Nanobody variants against a bacterial BrnT family toxin

Target, BrnT family toxin: MYYMKLAFTWDENKNASNKQKHGVSFEEASTIFNSSPLEIFEDPDHSDAEDRYIAVGFSDKARALIVVHCENNVGTEIRIISARKATNKERTEVFGG

Starting nanobody (VHH): EVQLVESGGGLVQPGGSLRLSCAASGFPFKFYAMSWVRQAPGKGLEWIGRIYPDDSANYNPSLKSLVTISRDNSKNTLYLQMNSLRAEDTATYYCAKDDTPDGEPIDGLDGLDYWGQGTTVTVSS

Predicted starting complex, target first:
């Protein structure tokens, strides 16, 4: 598996609230970008200058996650905004049975 | 571009039933919670309920017995089933999209960033 050299950033207060709310740390969420399969969807947003995306992949804890993130214009940094476990329905619709 | 288009409104007699649809495009619908909201003539907005990507839903307690929200992700379509309609259910009904696919179970109008143009339901004898 080829490893892209990406930098990850996030708001630590949002990370703490995301862990409390969803049981997913942004540290874990970042690991989906280093594994397969990974699917990325455009997520247009009227409120932000950054391109926003939804990534669906498997974390280092072997869980399917939904990760909302932005990228800078250069594409070298990923800012994680939120993360949660994918539902069984979402996992099936994205990756198949 | 996000678009939400409601349909299925019209004239219905008291006690009747009606199913509204909302066709969604321009965003990855299946990852978002979606809401129905209504506005009776001369009144404020009233949140009806929110459905999540796993098909679970939260409802306004005052309307819970009258409505059912469902979704079909393969058609990018949100539905509102209304039963036992009364004159006070006359309103314009809007579908609305949550700001983020966070999925937090919150009640009310907070977090809604795109709205449809609405479909009008008139309950009259």
């Amino acid at each position: 598996m080829y490893y892209m050299k990406l930098a990850f950033t996030w708001d630590e207060n949002k990370n703490a609230s995301n862990k409390q709310k969803h049981g997913v740390s942004f540290e874990e969420a970042s690991t989906i970008f280093n594994s397969s399969p990974l699917e990325i969807f455009e997520d247009p947003d009227h409120s932000d200058a950054e391109d926003r995306y939804i990534a669906v992949g498997f974390s280092d804890k072997a869980r399917a996650l939904i990760v909302v993130h932005c990228e800078n214009n250069v594409g070298t940094e990923i800012r994680i905004i939120s993360a949660r476990k994918a539902t069984n329905k979402e996992r099936t619709e994205v990756f198949g049975g | 571009e996000v678009q939400l288009v409601e349909s299925g409104g019209g004239l219905v007699q008291p006690g009747g039933s009606l199913r509204l649809s909302c066709a969604a495009s321009g965003f990855p619908f299946k990852f978002y919670a979606m809401s129905w909201v209504r506005q009776a003539p001369g009144k404020g907005l009233e949140w009806i309920g929110r459905i999540y990507p796993d098909d679970s839903a939260n409802y306004n307690p005052s309307l819970k017995s009258l409505v059912t929200i469902s979704r079909d992700n393969s058609k990018n379509t949100l539905y509102l089933q209304m039963n036992s309609l009364r004159a006070e259910d006359t309103a314009t009904y809007y579908c609305a999209k949550d700001d983020t696919p966070d999925g937090e179970p919150i009640d009310g109008l907070d977090g809604l960033d795109y709205w449809g143009q609405g479909t009008t339901v008139t309950v009259s004898s």

Numbering is sequential along each chain, not by an antibody scheme. The target site has a hydrophobic patch (Phe41, Ile54, Val56, Ile66, Val68, Val94), with basic Lys21, Arg84 and Lys89 and acidic Asp43, Glu90 and Glu93 nearby. The binder starts with Phe31 of CDR1 on this patch, CDR2 beside target Lys89, and CDR3 reaching target Lys21. All structures and binding outcomes here are computer predictions, not measurements. Mutations always refer to the binder.

1. With p.Pro101Trp and p.Asp102Asn in CDR3, predicted binding is reduced from the start. Pro101 originally rests on target Ile54 and Val68, and Asp102 forms a salt bridge with target Lys21. The variant cannot be placed reliably; added bulk, lost charge or both may be responsible.

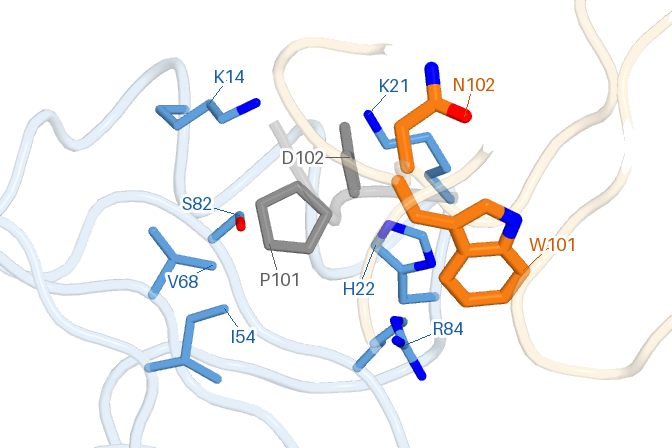
Mutations p.Pro101Trp and p.Asp102Asn laid onto the earlier pose near target Lys21, Ile54 and Val68, with old side chains gray, new ones orange and target residues blue. These views use one predicted model apiece and draw its polar contacts as dashes; some don't hold up in repeat predictions, and the text doesn't count them.

2. Pairing p.Lys30Leu with p.Asp54Ser improves predicted binding, and this variant becomes the current lead. Lys30 lies against target Glu93, whereas Leu30 covers Glu90 too, plausibly suiting the carbon stems of both glutamates. Position 54 loosens from target Thr87, while binder Asp55 adds packing against target Lys89. Neither mutation is tested alone.

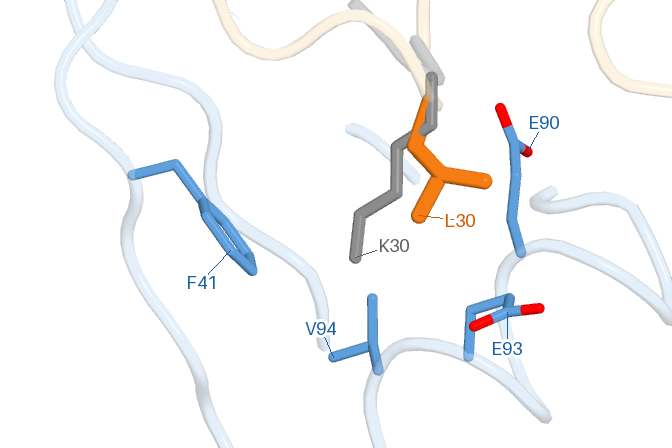
Mutation p.Lys30Leu beside target Glu90 and Glu93.

3. The variant carrying p.Asp99Lys, p.Gly103Ile and p.Ile106Tyr is more likely to bind, by the model, and all three are kept. Ile103 packs against target Arg84, which glycine only grazes. Position 99 loses a backbone hydrogen bond to target Arg52, and neither Lys99 nor Tyr106 holds a lasting contact. Binder Asp113 no longer sits near target Asp45, so reduced repulsion may contribute alongside the new packing.

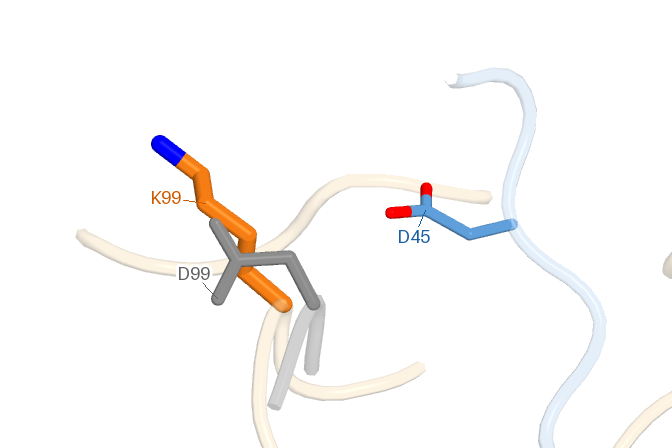
Mutation p.Asp99Lys with target Asp45.

4. Predicted binding is reduced by p.Gly26Ala with p.Tyr32Phe. Position 26 skims target Pro44 either way. Tyr32 packs against and hydrogen-bonds to target Asp43, whereas Phe32 meets target Ile54, and binder Pro28 also leaves Asp43. The missing hydroxyl is a likely cause.

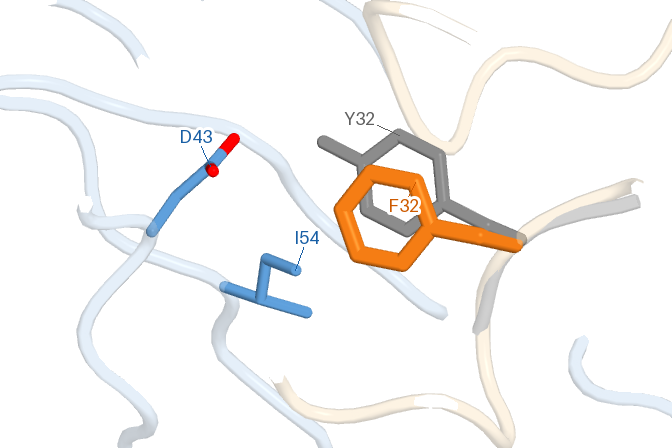
Mutation p.Tyr32Phe with target Asp43 and Ile54.

5. The reversion p.Ser54Asp, together with p.Pro101Val, improves predicted binding and gives the new current lead. Asp54 again rests on target Thr87. Val101 keeps the backbone hydrogen bond to target Arg84 but gives up proline's packing against target Ile54 and Val68. Binder Asp102 and Glu104 both gain hydrogen bonds to target His22, although Glu104 loses its salt bridge to target Lys21. Removing proline's ring may let the loop settle differently.

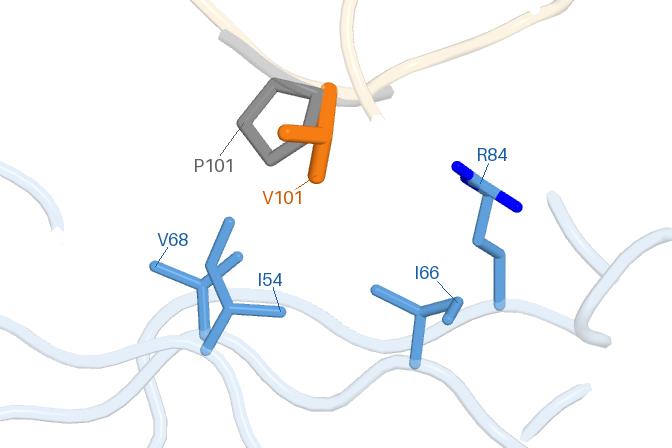
Mutation p.Pro101Val near target Ile54, Val68 and Arg84.

6. Combining p.Phe31Val and p.Asp55Lys greatly reduces predicted binding. In the current lead, Phe31 spans target Phe41, Ile54, Val56, Ile66, Glu90 and Val94, while Asp55 pairs with target Lys89. No dependable pose emerges, but valine probably underfills the patch and lysine would face a like charge.

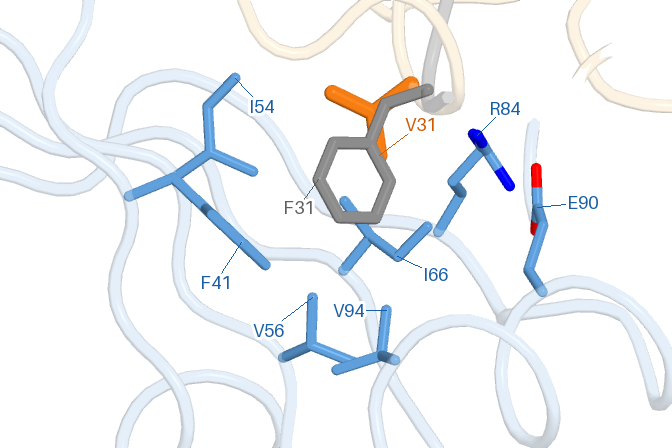
Mutation p.Phe31Val among target Phe41, Ile54, Val56, Ile66 and Val94.

7. With p.Leu30Ile, p.Pro53Asp and p.Asp102Gly, the nanobody is far less likely to bind, by the model. Its placement is uncertain, so explanations rest on the old contacts. Aspartate would bring negative charge where Pro53 touches target Glu90, and glycine removes the side chain that engages target Lys21 and His22.

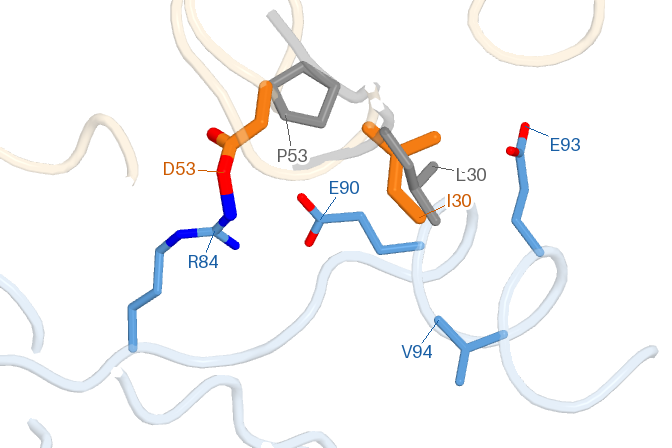
Mutations p.Pro53Asp and p.Leu30Ile near target Arg84, Glu90 and Glu93.

8. Predicted binding falls sharply with p.Pro53Glu and p.Ile103Tyr. Glu53 gains a salt bridge to target Arg84 but puts its carboxylate beside target Glu90, where proline packs without charge. Tyr103 lies on Arg84 as isoleucine does. Repulsion or the loss of proline's rigidity may outweigh the new ion pair.

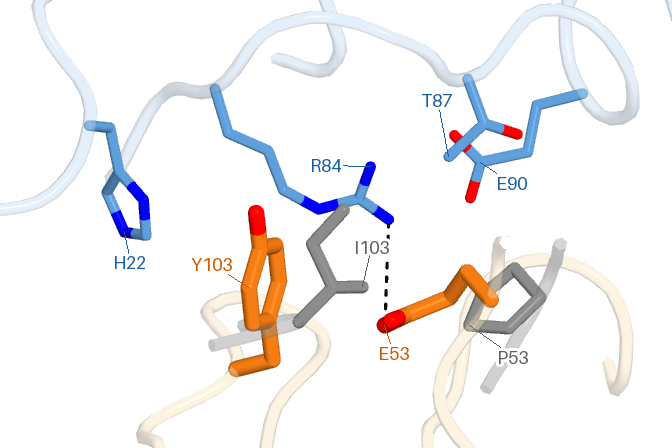
Mutations p.Pro53Glu and p.Ile103Tyr near target Arg84 and Glu90.

9. Mutations p.Tyr32Lys and p.Ile103Glu leave predicted binding much reduced. Lys32 replaces tyrosine's hydrogen bond and packing at target Asp43 with a salt bridge, and Glu103 adds one to target Arg84. However, binder Pro53 and Asp55 lose packing, and Asp102 loses its bridge to target Lys21. Charged groups are costly to strip of water, so the new pairs may not repay these losses.

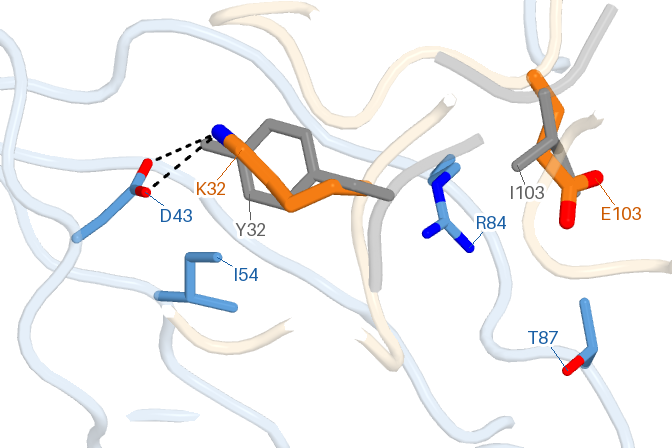
Mutations p.Tyr32Lys and p.Ile103Glu with target Asp43 and Arg84.

10. By the model, p.Leu30Ile with p.Glu104Asp makes binding less likely. Isoleucine, branched nearer the backbone, only brushes target Glu90 and Glu93, where leucine packs. Asp104 forms a salt bridge with target Lys21 but lacks glutamate's hydrogen bond to target His22. Binder Tyr32 also loses packing against target Asp43.

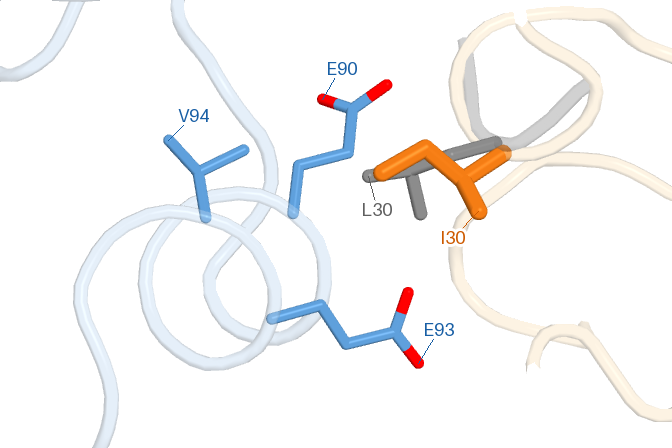
Mutation p.Leu30Ile beside target Glu90, Glu93 and Val94.

11. Introducing p.Tyr32Leu and p.Val101Thr strongly reduces predicted binding. Leu32 touches target Asp43 and Ile54 without tyrosine's hydrogen bond, and Thr101 loses the backbone bond to target Arg84. The nanobody shifts: its Lys97 pairs with Asp43, while CDR2 loses packing against target Thr87, Lys89 and Glu90. The lost hydrogen bonds may help set its orientation.

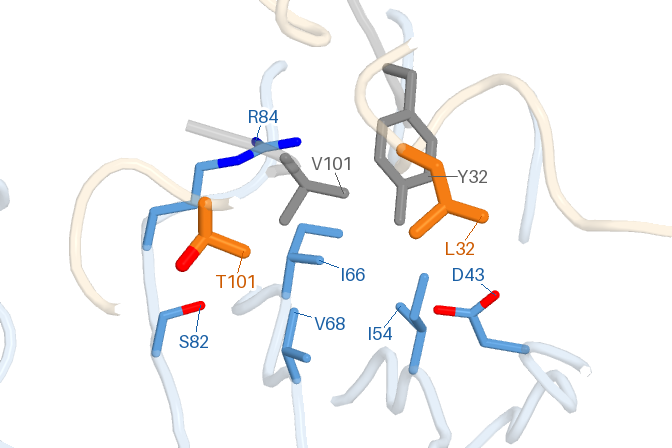
Mutations p.Tyr32Leu and p.Val101Thr near target Asp43, Ile54, Ser82 and Arg84.

12. The variant with p.Pro28Arg and p.Asp54Asn is much less likely to bind, by the model. Position 28 moves from target Asp43 to Phe41, and Asn54 scarcely reaches target Thr87. Binder Pro53 leaves target Glu90 and CDR3 loosens from target His22, suggesting a disturbance that spreads across the loops.

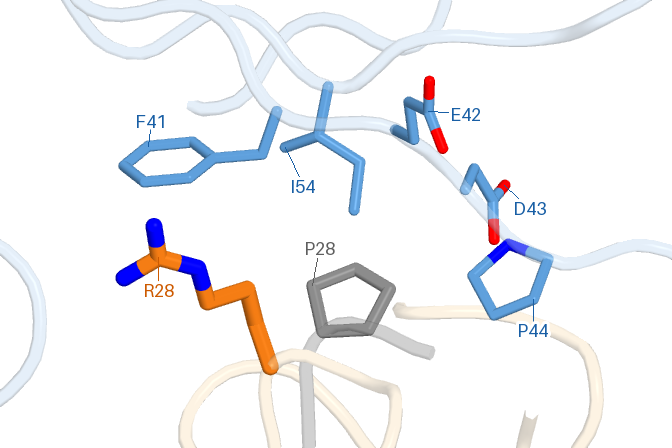
Mutation p.Pro28Arg near target Phe41 and Asp43.

13. Together, p.Phe27Ile, p.Asp54Glu and p.Asp55Leu reduce predicted binding severely. Phe27 has only a glancing contact with target Pro44, whereas the aspartates engage target Thr87 and Lys89. Leucine cannot keep the Lys89 salt bridge, but without a trustworthy pose the cause stays open.

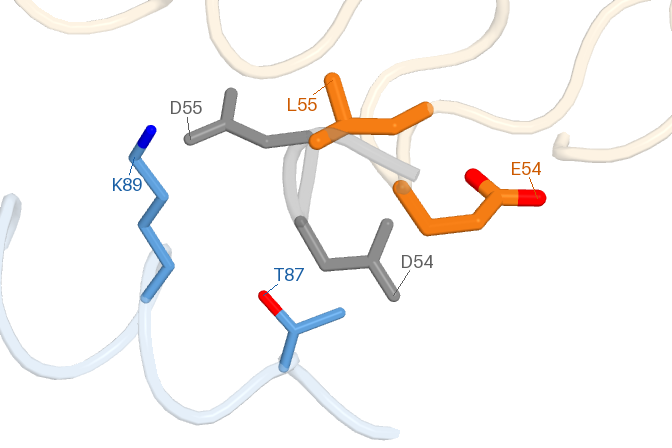
Mutations p.Asp54Glu and p.Asp55Leu with target Thr87 and Lys89.

14. For p.Ala33Ser with p.Asp55Gly, predicted binding is reduced. Position 33 makes no stable target contact in either form. Gly55 gives up both packing and charge pairing with target Lys89, the likelier cause, and binder Glu104 loses its hydrogen bond to target His22.

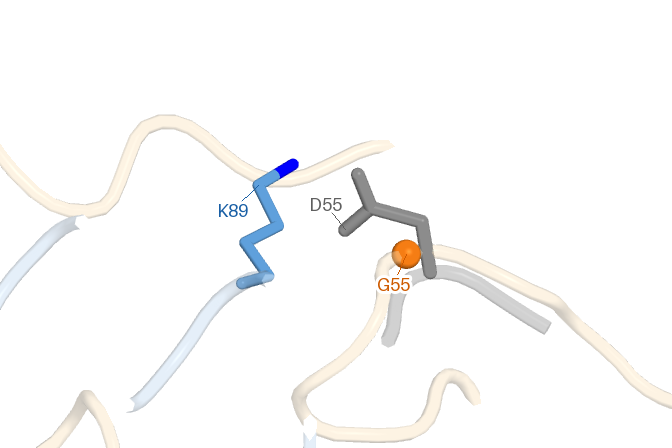
Mutation p.Asp55Gly beside target Lys89.

15. Exchanging the acids through p.Asp102Glu and p.Glu104Asp lowers predicted binding. Both new residues form salt bridges with target Lys21, and Glu102 touches target Ser82, but neither retains a hydrogen bond to target His22. With charge unchanged, side-chain length appears to matter.

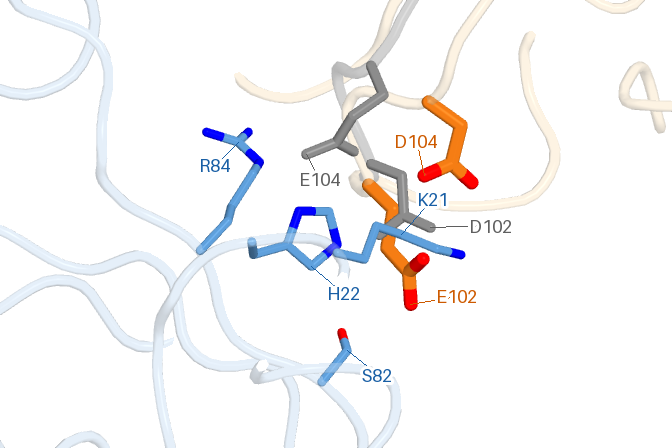
Mutations p.Asp102Glu and p.Glu104Asp near target Lys21, His22 and Ser82.

16. Mutations p.Phe31Leu and p.Pro53Asn make binding far less likely, by the model. Leu31 keeps target Phe41 and Glu90 but loses Ile54, Val56, Ile66 and Val94. Asn53 adds a hydrogen bond to Glu90, while CDR3 loses contacts with target His22. Leucine seems a poor substitute for the broad aromatic ring, though losing proline may also cost.

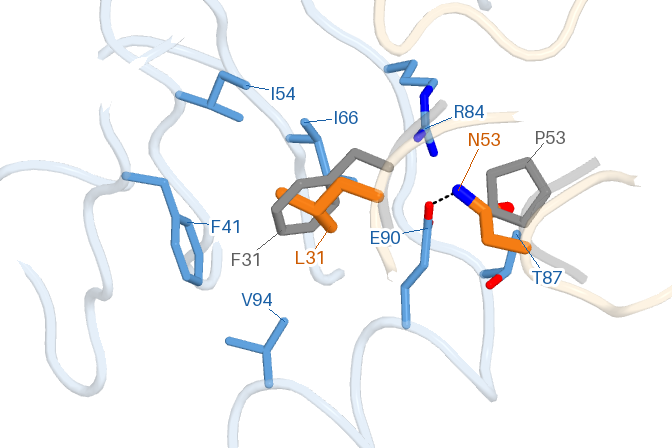
Mutations p.Phe31Leu and p.Pro53Asn among target Phe41, Ile54, Ile66 and Glu90.

17. Predicted binding drops with p.Pro28Ser and p.Glu104Asp. Ser28 trades proline's packing against target Asp43 for a hydrogen bond to the backbone of target Glu42. The shorter Asp104 again pairs with target Lys21 and misses His22. Either exchange could account for the drop.

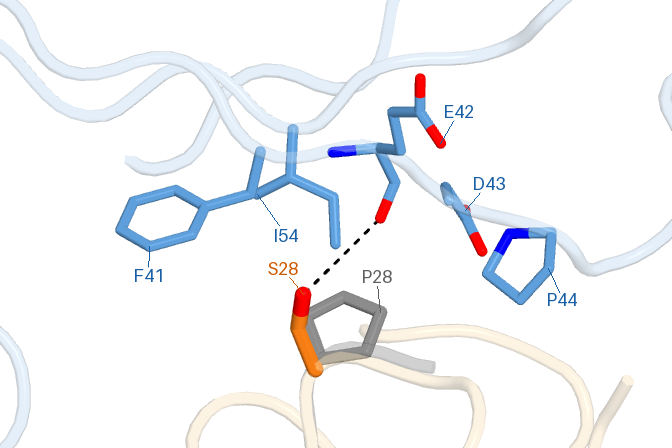
Mutation p.Pro28Ser near target Glu42 and Asp43.

18. With p.Pro53Tyr and p.Ile103Glu, predicted binding is greatly reduced. Tyr53 lies on target Arg84 and Thr87 instead of Glu90, and Glu103 leaves Arg84 to pair with target Lys21. Binder Tyr32, Asp54 and Asp55 all lose packing, perhaps because the large ring displaces CDR2.

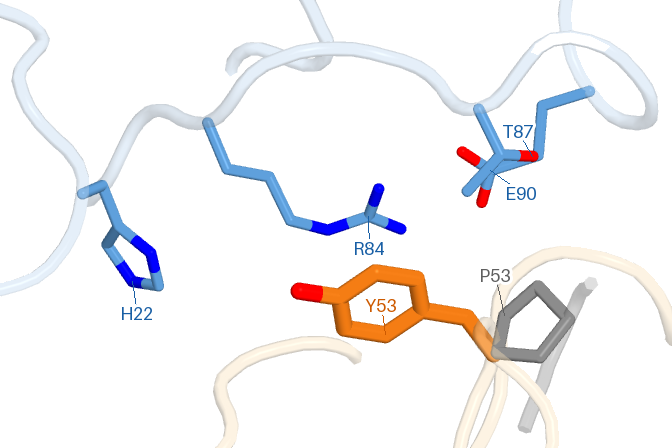
Mutation p.Pro53Tyr with target Arg84, Thr87 and Glu90.

19. The combination of p.Leu30Ile, p.Asp55Gly and p.Glu104Asp is far less likely to bind, by the model. Ile30 keeps target Glu93 but not Glu90, Gly55 releases target Lys89, and Asp104 exchanges the bond to target His22 for a Lys21 salt bridge. Binder Asp102 also loses packing against His22. Losses in all three loops plausibly add up.

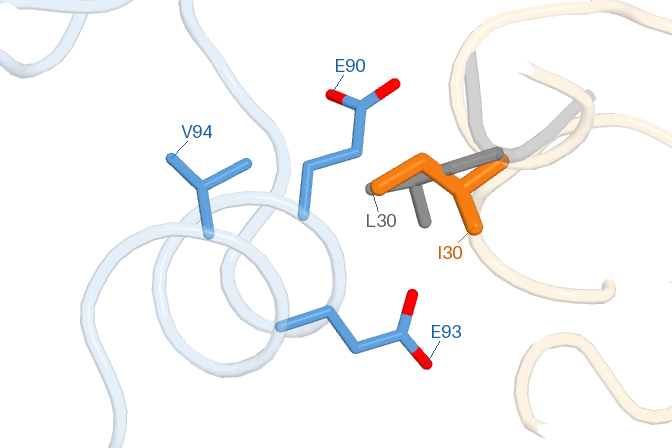
Mutation p.Leu30Ile with target Glu90, Glu93 and Val94.

The best design overall is variant 5, with predicted binding greatly improved over the start and a confidently modelled interface. It carries p.Lys30Leu, p.Asp99Lys, p.Pro101Val, p.Gly103Ile and p.Ile106Tyr, with Asp54 restored.

Final sequence: EVQLVESGGGLVQPGGSLRLSCAASGFPFLFYAMSWVRQAPGKGLEWIGRIYPDDSANYNPSLKSLVTISRDNSKNTLYLQMNSLRAEDTATYYCAKDKTVDIEPYDGLDGLDYWGQGTTVTVSS

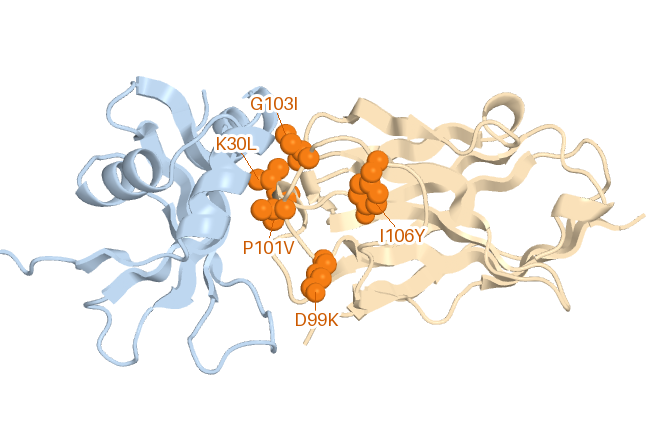
The final complex, with the target pale blue, the binder pale orange and side chains that differ from the start as orange spheres.

Against this target, the predictions favor a hydrophobic core ringed by well-placed polar contacts, though every preference is inferred from mutations made in combination. In CDR1, they favor aromatic Phe31 on the hydrophobic patch, hydroxyl-bearing Tyr32 and compact Pro28 at target Asp43, and Leu30 across target Glu90 and Glu93. In CDR2, they favor small, uncharged Pro53 against target Glu90 and acidic Asp55 at target Lys89; position 54 accepts aspartate or serine. In CDR3, they favor a backbone hydrogen bond from Val101 and nonpolar packing from Ile103 at target Arg84, with Asp102 and Glu104 sized to reach target His22 as well as Lys21.

The predictions disfavor shrinking binder Phe31, replacing Tyr32 or Pro53, removing the acid at 55 or 102, and shortening Glu104. They also disfavor adding a salt bridge at the expense of existing packing and hydrogen bonds.